Researcher: The target is a bacterial SRPBCC family protein: MEFKTDIQINASKEKVWSVISDIENAKDNIEAIQSIEVLEQPTDGMVGLKWKETRTMFGKQATEIMWITEATENEYYQTRAESHGAIYISKLWIEENEKGSTLNMSFNGTPVTFGAKFMSAVMGWMFKNATVKALKKDLEDIKAVAET

The starting minibinder is: ENVEELKKLAEEIRKVLLKLVEEYLKNPTPELREEIVLTAAVLLFVEKGLKEGLPNEDNEEEIYKEFEDILDEIEGMSDEEFKEFAKKLKKYLQ

Computed backbone of the complex, before any changes:
């Protein structure tokens, strides 16, 4: 299953990057994030940064371990998590335009187990709008910070 | 428009779940339990939605929370409760 959303931010790509790359402090910027616990800190760059993130999601609290697999400063990073028989890949990327920057987000789940395959089919069918709305709210929170 | 696809998906889930439950009752393992937990939660949720109403923009968040509640309930069972649940599932799926 795959979900995508984006938002226009009236700020430079460098400013947007400074907000989204500050993962340790993301709970201060994103309302849905309740806590971040850094588990592994890379010696150089972002790749390999690993953290435990606790979120409120659809009225429920959930905790996931995730890590950066790819990053290019001021352009994008990719995050991986593994949960309930699926592999989740999340990507944030920034595209400059006449009004500032578009911040794009994608969320992709690759099911490995039978339960996860069925879950993926049901989620893609029944909850697409709710999932996209939750992802969009995160981008709105980032926008608010970046435009201050 | 895709209600018939969801009904076909539910029938596939029933078949797979029955096989998982039959194997679990013969040879209970944590891995089989985990497969059954998610697969059963998805089936029960889908069948409830087909019977009582499918999500829309006004209730998607509440209905997703109902799914998580079903999942939490099954995950929270003791080993004894889960074995009884699996026996009931087997009868239900046949």

Modeller: All structures and binding outcomes here are computed predictions rather than measurements.

Researcher: The binder's L9, in helix 1, rests against target F118. Does L9F damage binding?

Modeller: It does; predicted binding suffers, and no reliable pose emerges. The larger ring may be hard to accommodate in this sequence context. The starting design remains the template, the best so far, on which each trial builds.

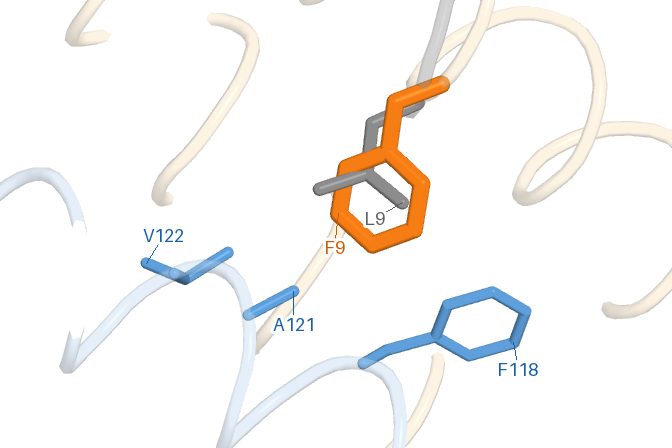
L9F is laid onto the earlier pose beside target F118, A121 and V122, with the old side chain gray, the new one orange and target residues blue. Only one of the repeated predictions is pictured each time, with dashes for its possible hydrogen bonds; the discussion ignores those that don't recur across predictions.

Researcher: Next come L9M, L38H, L54M and D69W together. L9 touches target F118, L38 in helix 2 meets target H84, G115 and A116, loop residue L54 touches target W125, and D69 in helix 3 forms a salt bridge with target K60. Is binding increased, decreased or unchanged?

Modeller: Greatly decreased in the prediction, with no dependable pose. A polar histidine may disrupt the packing at binder position 38, but no single substitution can be blamed.

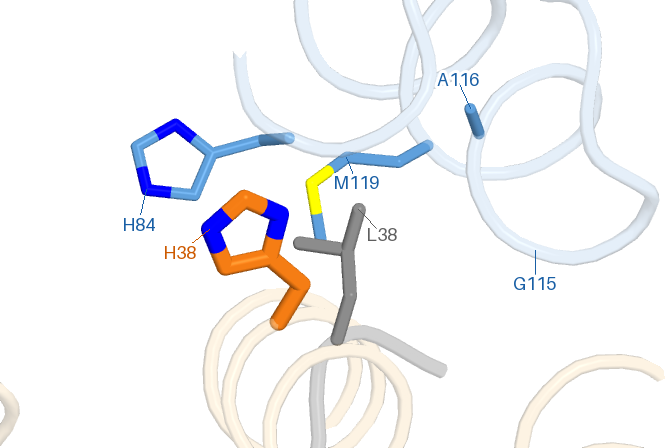
L38H is shown with target H84, G115, A116 and M119.

Researcher: V42, in helix 2, nestles against target F118, M119 and V122. Should I prioritize V42D when choosing binders to make?

Modeller: No, deprioritize it; predicted binding falls sharply, and the binder's placement becomes uncertain. Burying a carboxylate among nonpolar side chains probably strips it of water without offering a compensating partner.

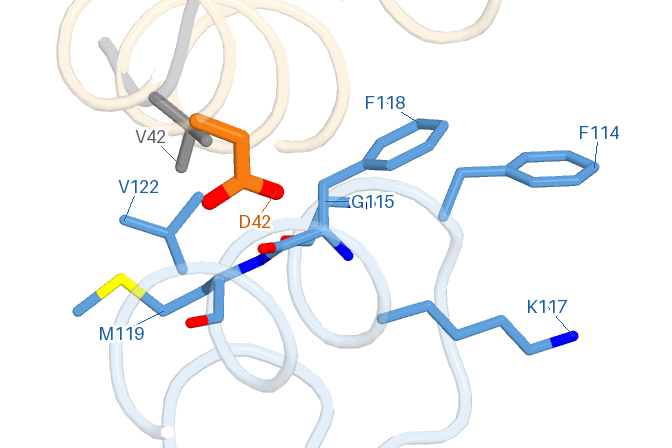
V42D is laid onto the earlier pose near target F118, M119 and V122.

Researcher: F67, in helix 3, leans on target M119. Is F67S likely to make the binder stickier?

Modeller: No, it is expected to be less sticky, and no clear pose results. Serine is probably too small and polar to cover the methionine.

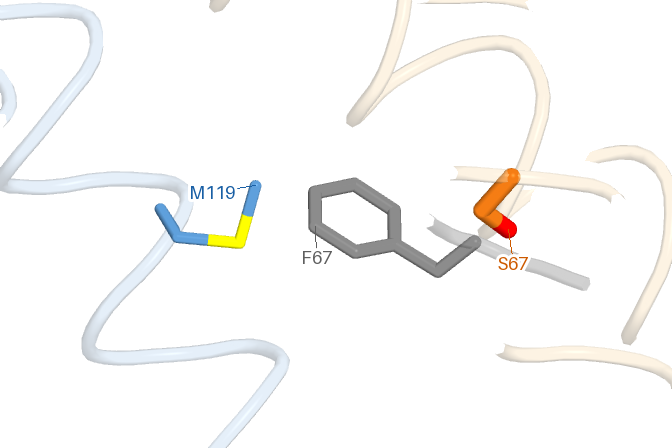
F67S is shown beside target M119.

Researcher: Does D69T, which replaces the aspartate paired with target K60, compromise recognition?

Modeller: No, predicted recognition is essentially unaffected. T69 has no lasting target contact, while binder K65 picks up target F58. This salt bridge seems dispensable, perhaps because binder D72 also pairs with that lysine. The template stays.

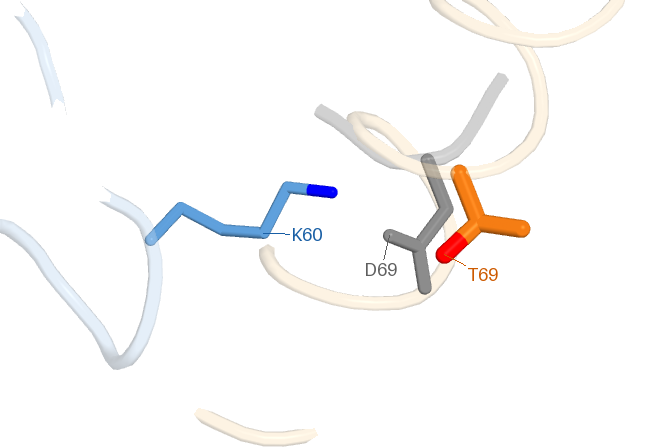
D69T is shown beside target K60.

Researcher: Loop residue P55 lies against target M126 and F127. Should P55W go into the affinity-maturation round?

Modeller: It is optional; modelled binding seems unaffected, and it isn't carried forward. W55 touches target W125 and M126. Other contacts shift: binder Y64 trades target M123 for M57, for example, and binder L54 loses target W125. Gains and losses may cancel.

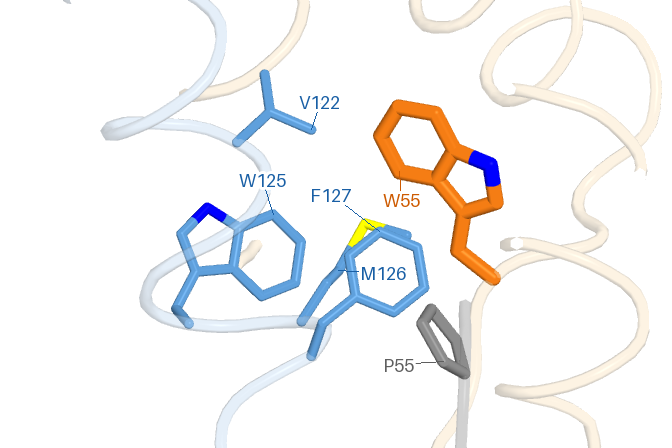
P55W is shown with target V122, W125, M126 and F127.

Researcher: Back at L9, next to target F118, does L9Y damage binding?

Modeller: It does; computed binding weakens, without a trustworthy pose. Together with L9F, this suggests that the present template accommodates an aromatic ring poorly here.

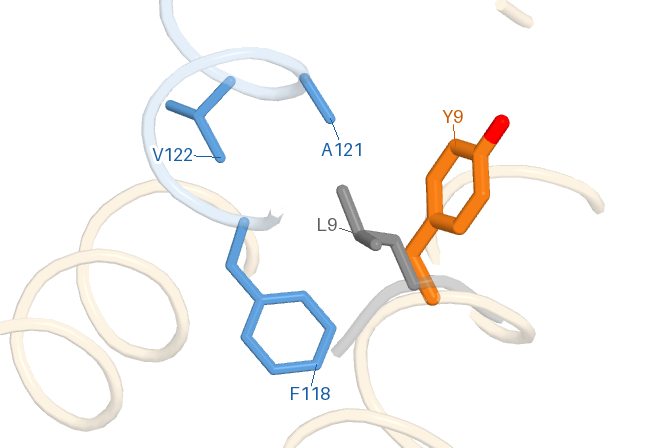
L9Y is laid onto the earlier pose beside target F118, A121 and V122.

Researcher: F45, in helix 2, contacts target V122, M126 and F127. How would you classify the effect of F45K on binding?

Modeller: As a predicted decrease, with no settled pose. Lysine's charged tip is probably a poor replacement for a ring against three hydrophobic side chains.

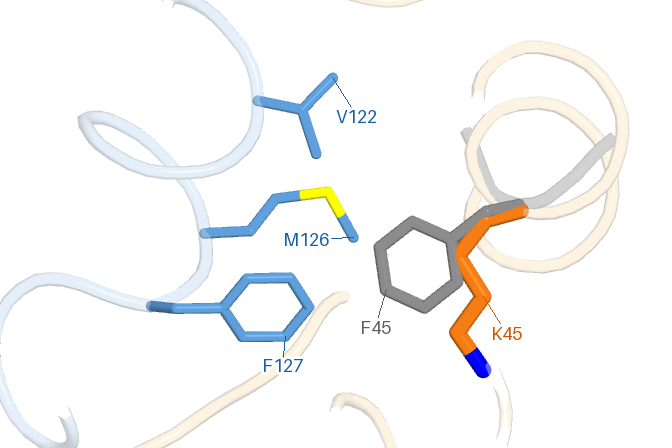
F45K is shown with target V122, M126 and F127.

Researcher: E60, in helix 3, touches target N129 and A130 and hydrogen-bonds to the latter's backbone. Should I prioritize E60R?

Modeller: No; expected binding falls, and the new contacts can't be assigned. Glutamate can accept a hydrogen bond from a backbone amide, whereas arginine's side chain is a donor, so that anchor is probably lost.

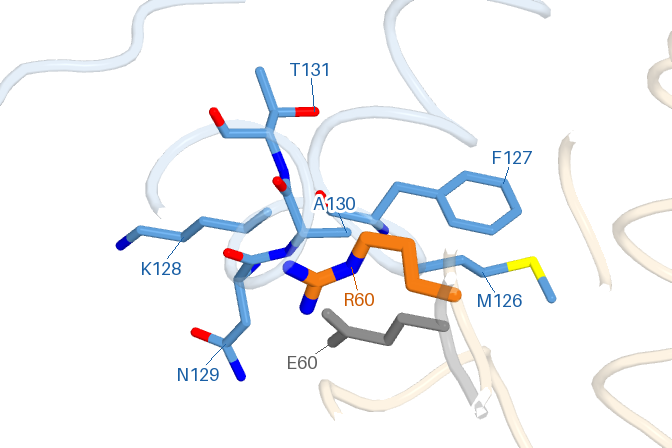
E60R is laid onto the earlier pose near target F127, N129 and A130.

Researcher: Now take E35T, E60T, E68R and E75D. E35, in helix 2, touches target T113. In helix 3, E60 holds target N129 and A130, E68 meets target K60, and E75 grazes target H84. Is the combination likely to be stickier?

Modeller: No, it is predicted to be far less sticky, with no reliable pose. Threonine may fall short of the target backbone, and binder R68 may repel target K60, but the trial can't separate these effects.

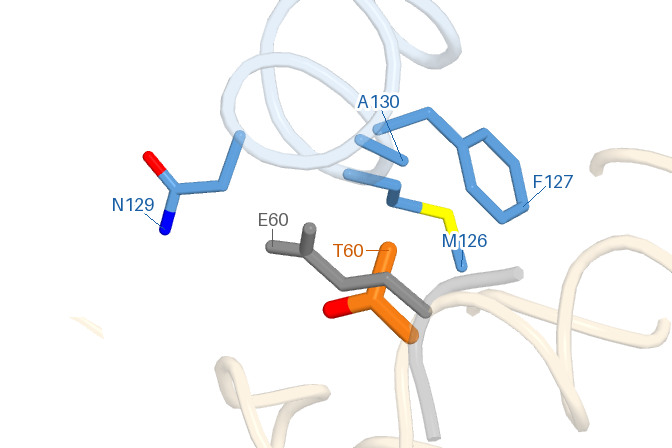
E60T is shown with target M126, F127, N129 and A130.

Researcher: D69N removes the binder's charge from the salt bridge between D69 and target K60. Does it compromise recognition?

Modeller: No, computed recognition is about the same. N69 hydrogen-bonds to target K60, binder T39 gains a hydrogen bond to the backbone of target G115, and binder K65 reaches target G59. The charge again seems unnecessary. The starting design is still the template.

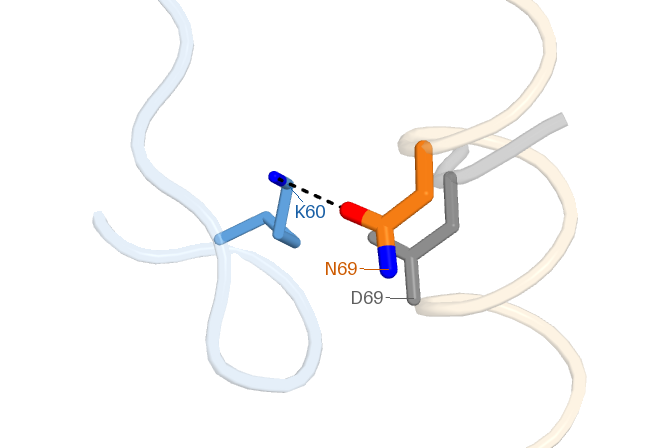
D69N is shown beside target K60.

Researcher: E1, at the binder's N-terminus, has no persistent target contact. Should E1M go into affinity maturation?

Modeller: Yes; it is predicted to boost binding greatly, and this variant becomes the template. M1 lies against target A121 and W125, and its backbone hydrogen-bonds to that tryptophan. Binder F45 also gains target M123, while binder I63 slips away from target F127. A flexible nonpolar side chain probably lets the terminus settle on a surface that suits glutamate poorly.

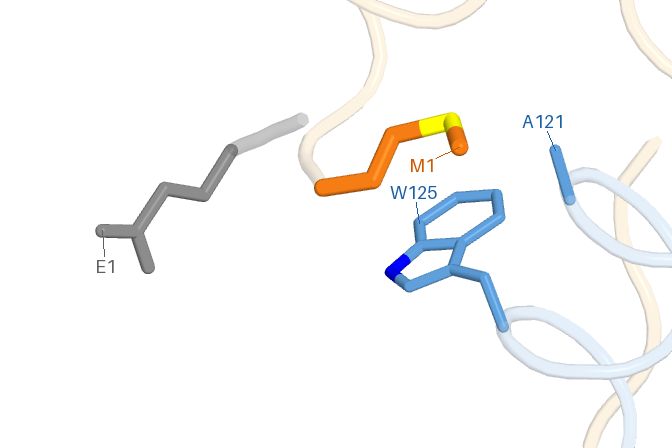
E1M is shown with target A121 and W125, with the old binder laid onto the new pose.

Researcher: L20, in helix 1, makes no consistent contact with the target. Does L20F damage binding?

Modeller: It doesn't; predicted binding improves. F20 reaches target F114, presumably because the longer, aromatic side chain spans a gap that leucine leaves open. It joins M1 in the template.

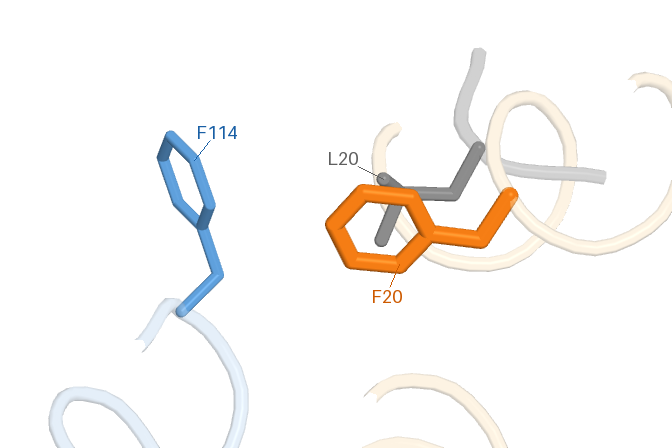
L20F is shown beside target F114.

Researcher: Consider L9F, I63K, F67M and E68M together. L9 touches target F118. In helix 3, I63 only brushes target F127, F67 meets target M119 and M123, and E68 meets target K60. Is binding increased, decreased or unchanged?

Modeller: Increased, by prediction, so all four enter the template. On the target, F118, A121, V122 and W125 now meet binder F9. K63 touches target F127, M67 meets target M119, V122 and F127, and M68 spans target K60 and M119. Some contacts go, including the backbone hydrogen bond of binder M1.

Broader nonpolar packing may explain the gain, though no substitution earns the credit alone. L9F by itself ranks worse in the starting design, so its effect probably depends on the rest of the binder.

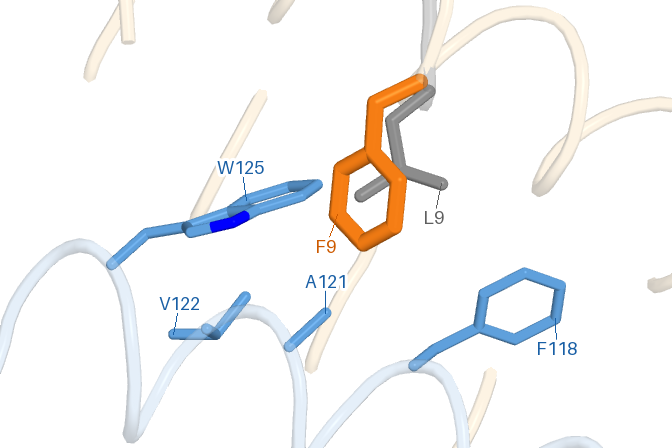
L9F is shown with target F118, A121, V122 and W125.

Researcher: The binder's K63 now rests on target F127. Should I prioritize K63H?

Modeller: There is no particular reason to; modelled binding is about unchanged. H63 touches the same ring, suggesting that either side chain can supply this contact. The template keeps lysine.

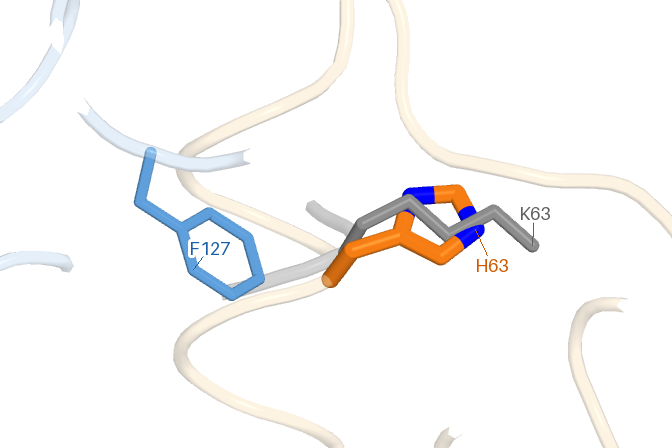
K63H is shown beside target F127.

Researcher: The binder's F9 covers target F118, A121, V122 and W125. Is F9I likely to make it stickier?

Modeller: No, the prediction is less sticky. I9 merely skims target F118, and among other shifts binder V16 loses target F114. The shorter, branched side chain probably can't fill the space that the ring occupies in this template, so F9 stays.

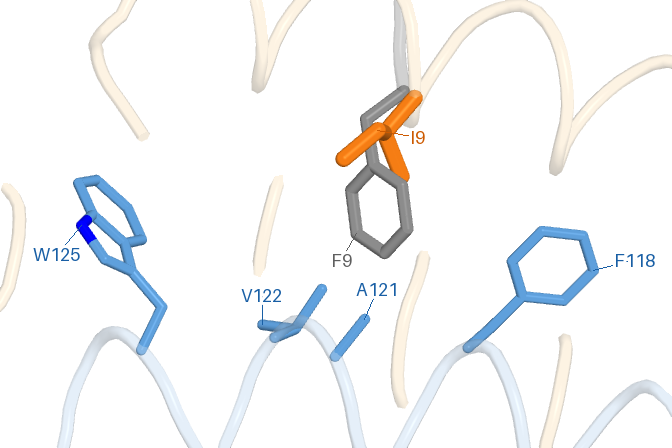
F9I is shown with target F118, A121, V122 and W125.

Researcher: E66, in the binder's helix 3, has no stable target contact. Does E66T compromise recognition?

Modeller: No, recognition is expected to be unaffected. T66 doesn't engage the target either, which probably explains the tolerance. The template is unchanged.

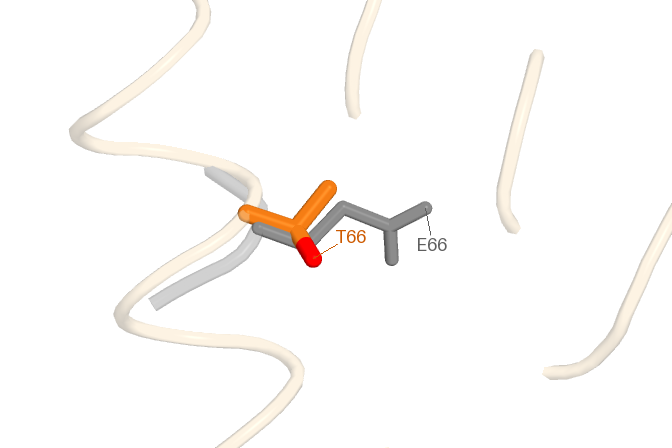
E66T is shown with no target residue close enough to draw.

Researcher: Take E35D, V42A, F45I and M68E. E35 touches target T113 and F114 and hydrogen-bonds to the target backbone at F114 and G115. V42 meets target F118 and M119, F45 meets target V122 and F127, and M68 meets target K60 and M119. Should this set go into affinity maturation?

Modeller: No; it is predicted to undermine binding. D35 hydrogen-bonds to target T113 and the G115 backbone, but loses target F114. A42 keeps valine's partners, I45 touches target M119, M126 and F127, and E68 retains only target K60. Reduced hydrophobic packing may outweigh a new salt bridge between binder E60 and target K133, though the individual effects are unresolved.

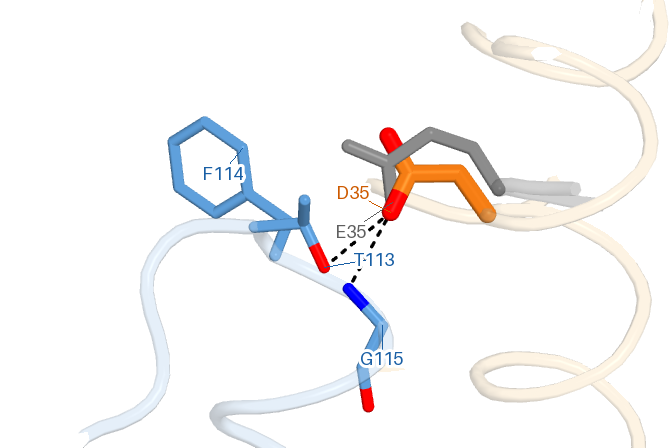
E35D is shown with target T113, F114 and G115.

Researcher: Which design ranks best overall?

Modeller: The one carrying E1M, L9F, L20F, I63K, F67M and E68M, predicted to bind far better than the start: MNVEELKKFAEEIRKVLLKFVEEYLKNPTPELREEIVLTAAVLLFVEKGLKEGLPNEDNEEEKYKEMMDILDEIEGMSDEEFKEFAKKLKKYLQ

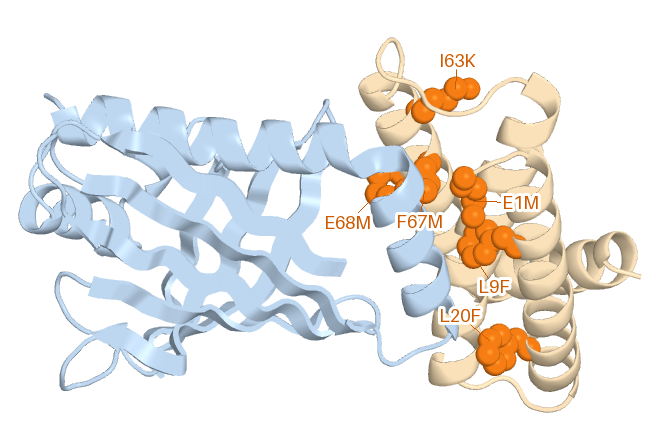
The whole final complex is shown with the target pale blue, the binder pale orange and the side chains that differ from the start as orange spheres.

Researcher: What does this target want from a binder?

Modeller: The predictions favor broad nonpolar coverage of the target's helical surface from F114 to F127. On the binder, that means hydrophobic side chains at the centre: valine at 42, phenylalanine at 45, and methionine or phenylalanine at 67. The clearest individual gains extend this patch, with binder M1 on target W125 and binder F20 on target F114. At binder position 9, phenylalanine beats isoleucine in the final setting, although aromatic rings fare poorly in the starting one.

Around that patch, the predictions favor keeping binder E60 as a hydrogen-bond acceptor for the target backbone. Binder E35, L38 and M68 also look useful, but the evidence comes only from combined substitutions. Binder positions 55, 63, 66 and 69 tolerate the single changes tried. What the predictions disfavor in the binder is charge at 42 or 45, a small polar residue at 67, and charge reversal at 60.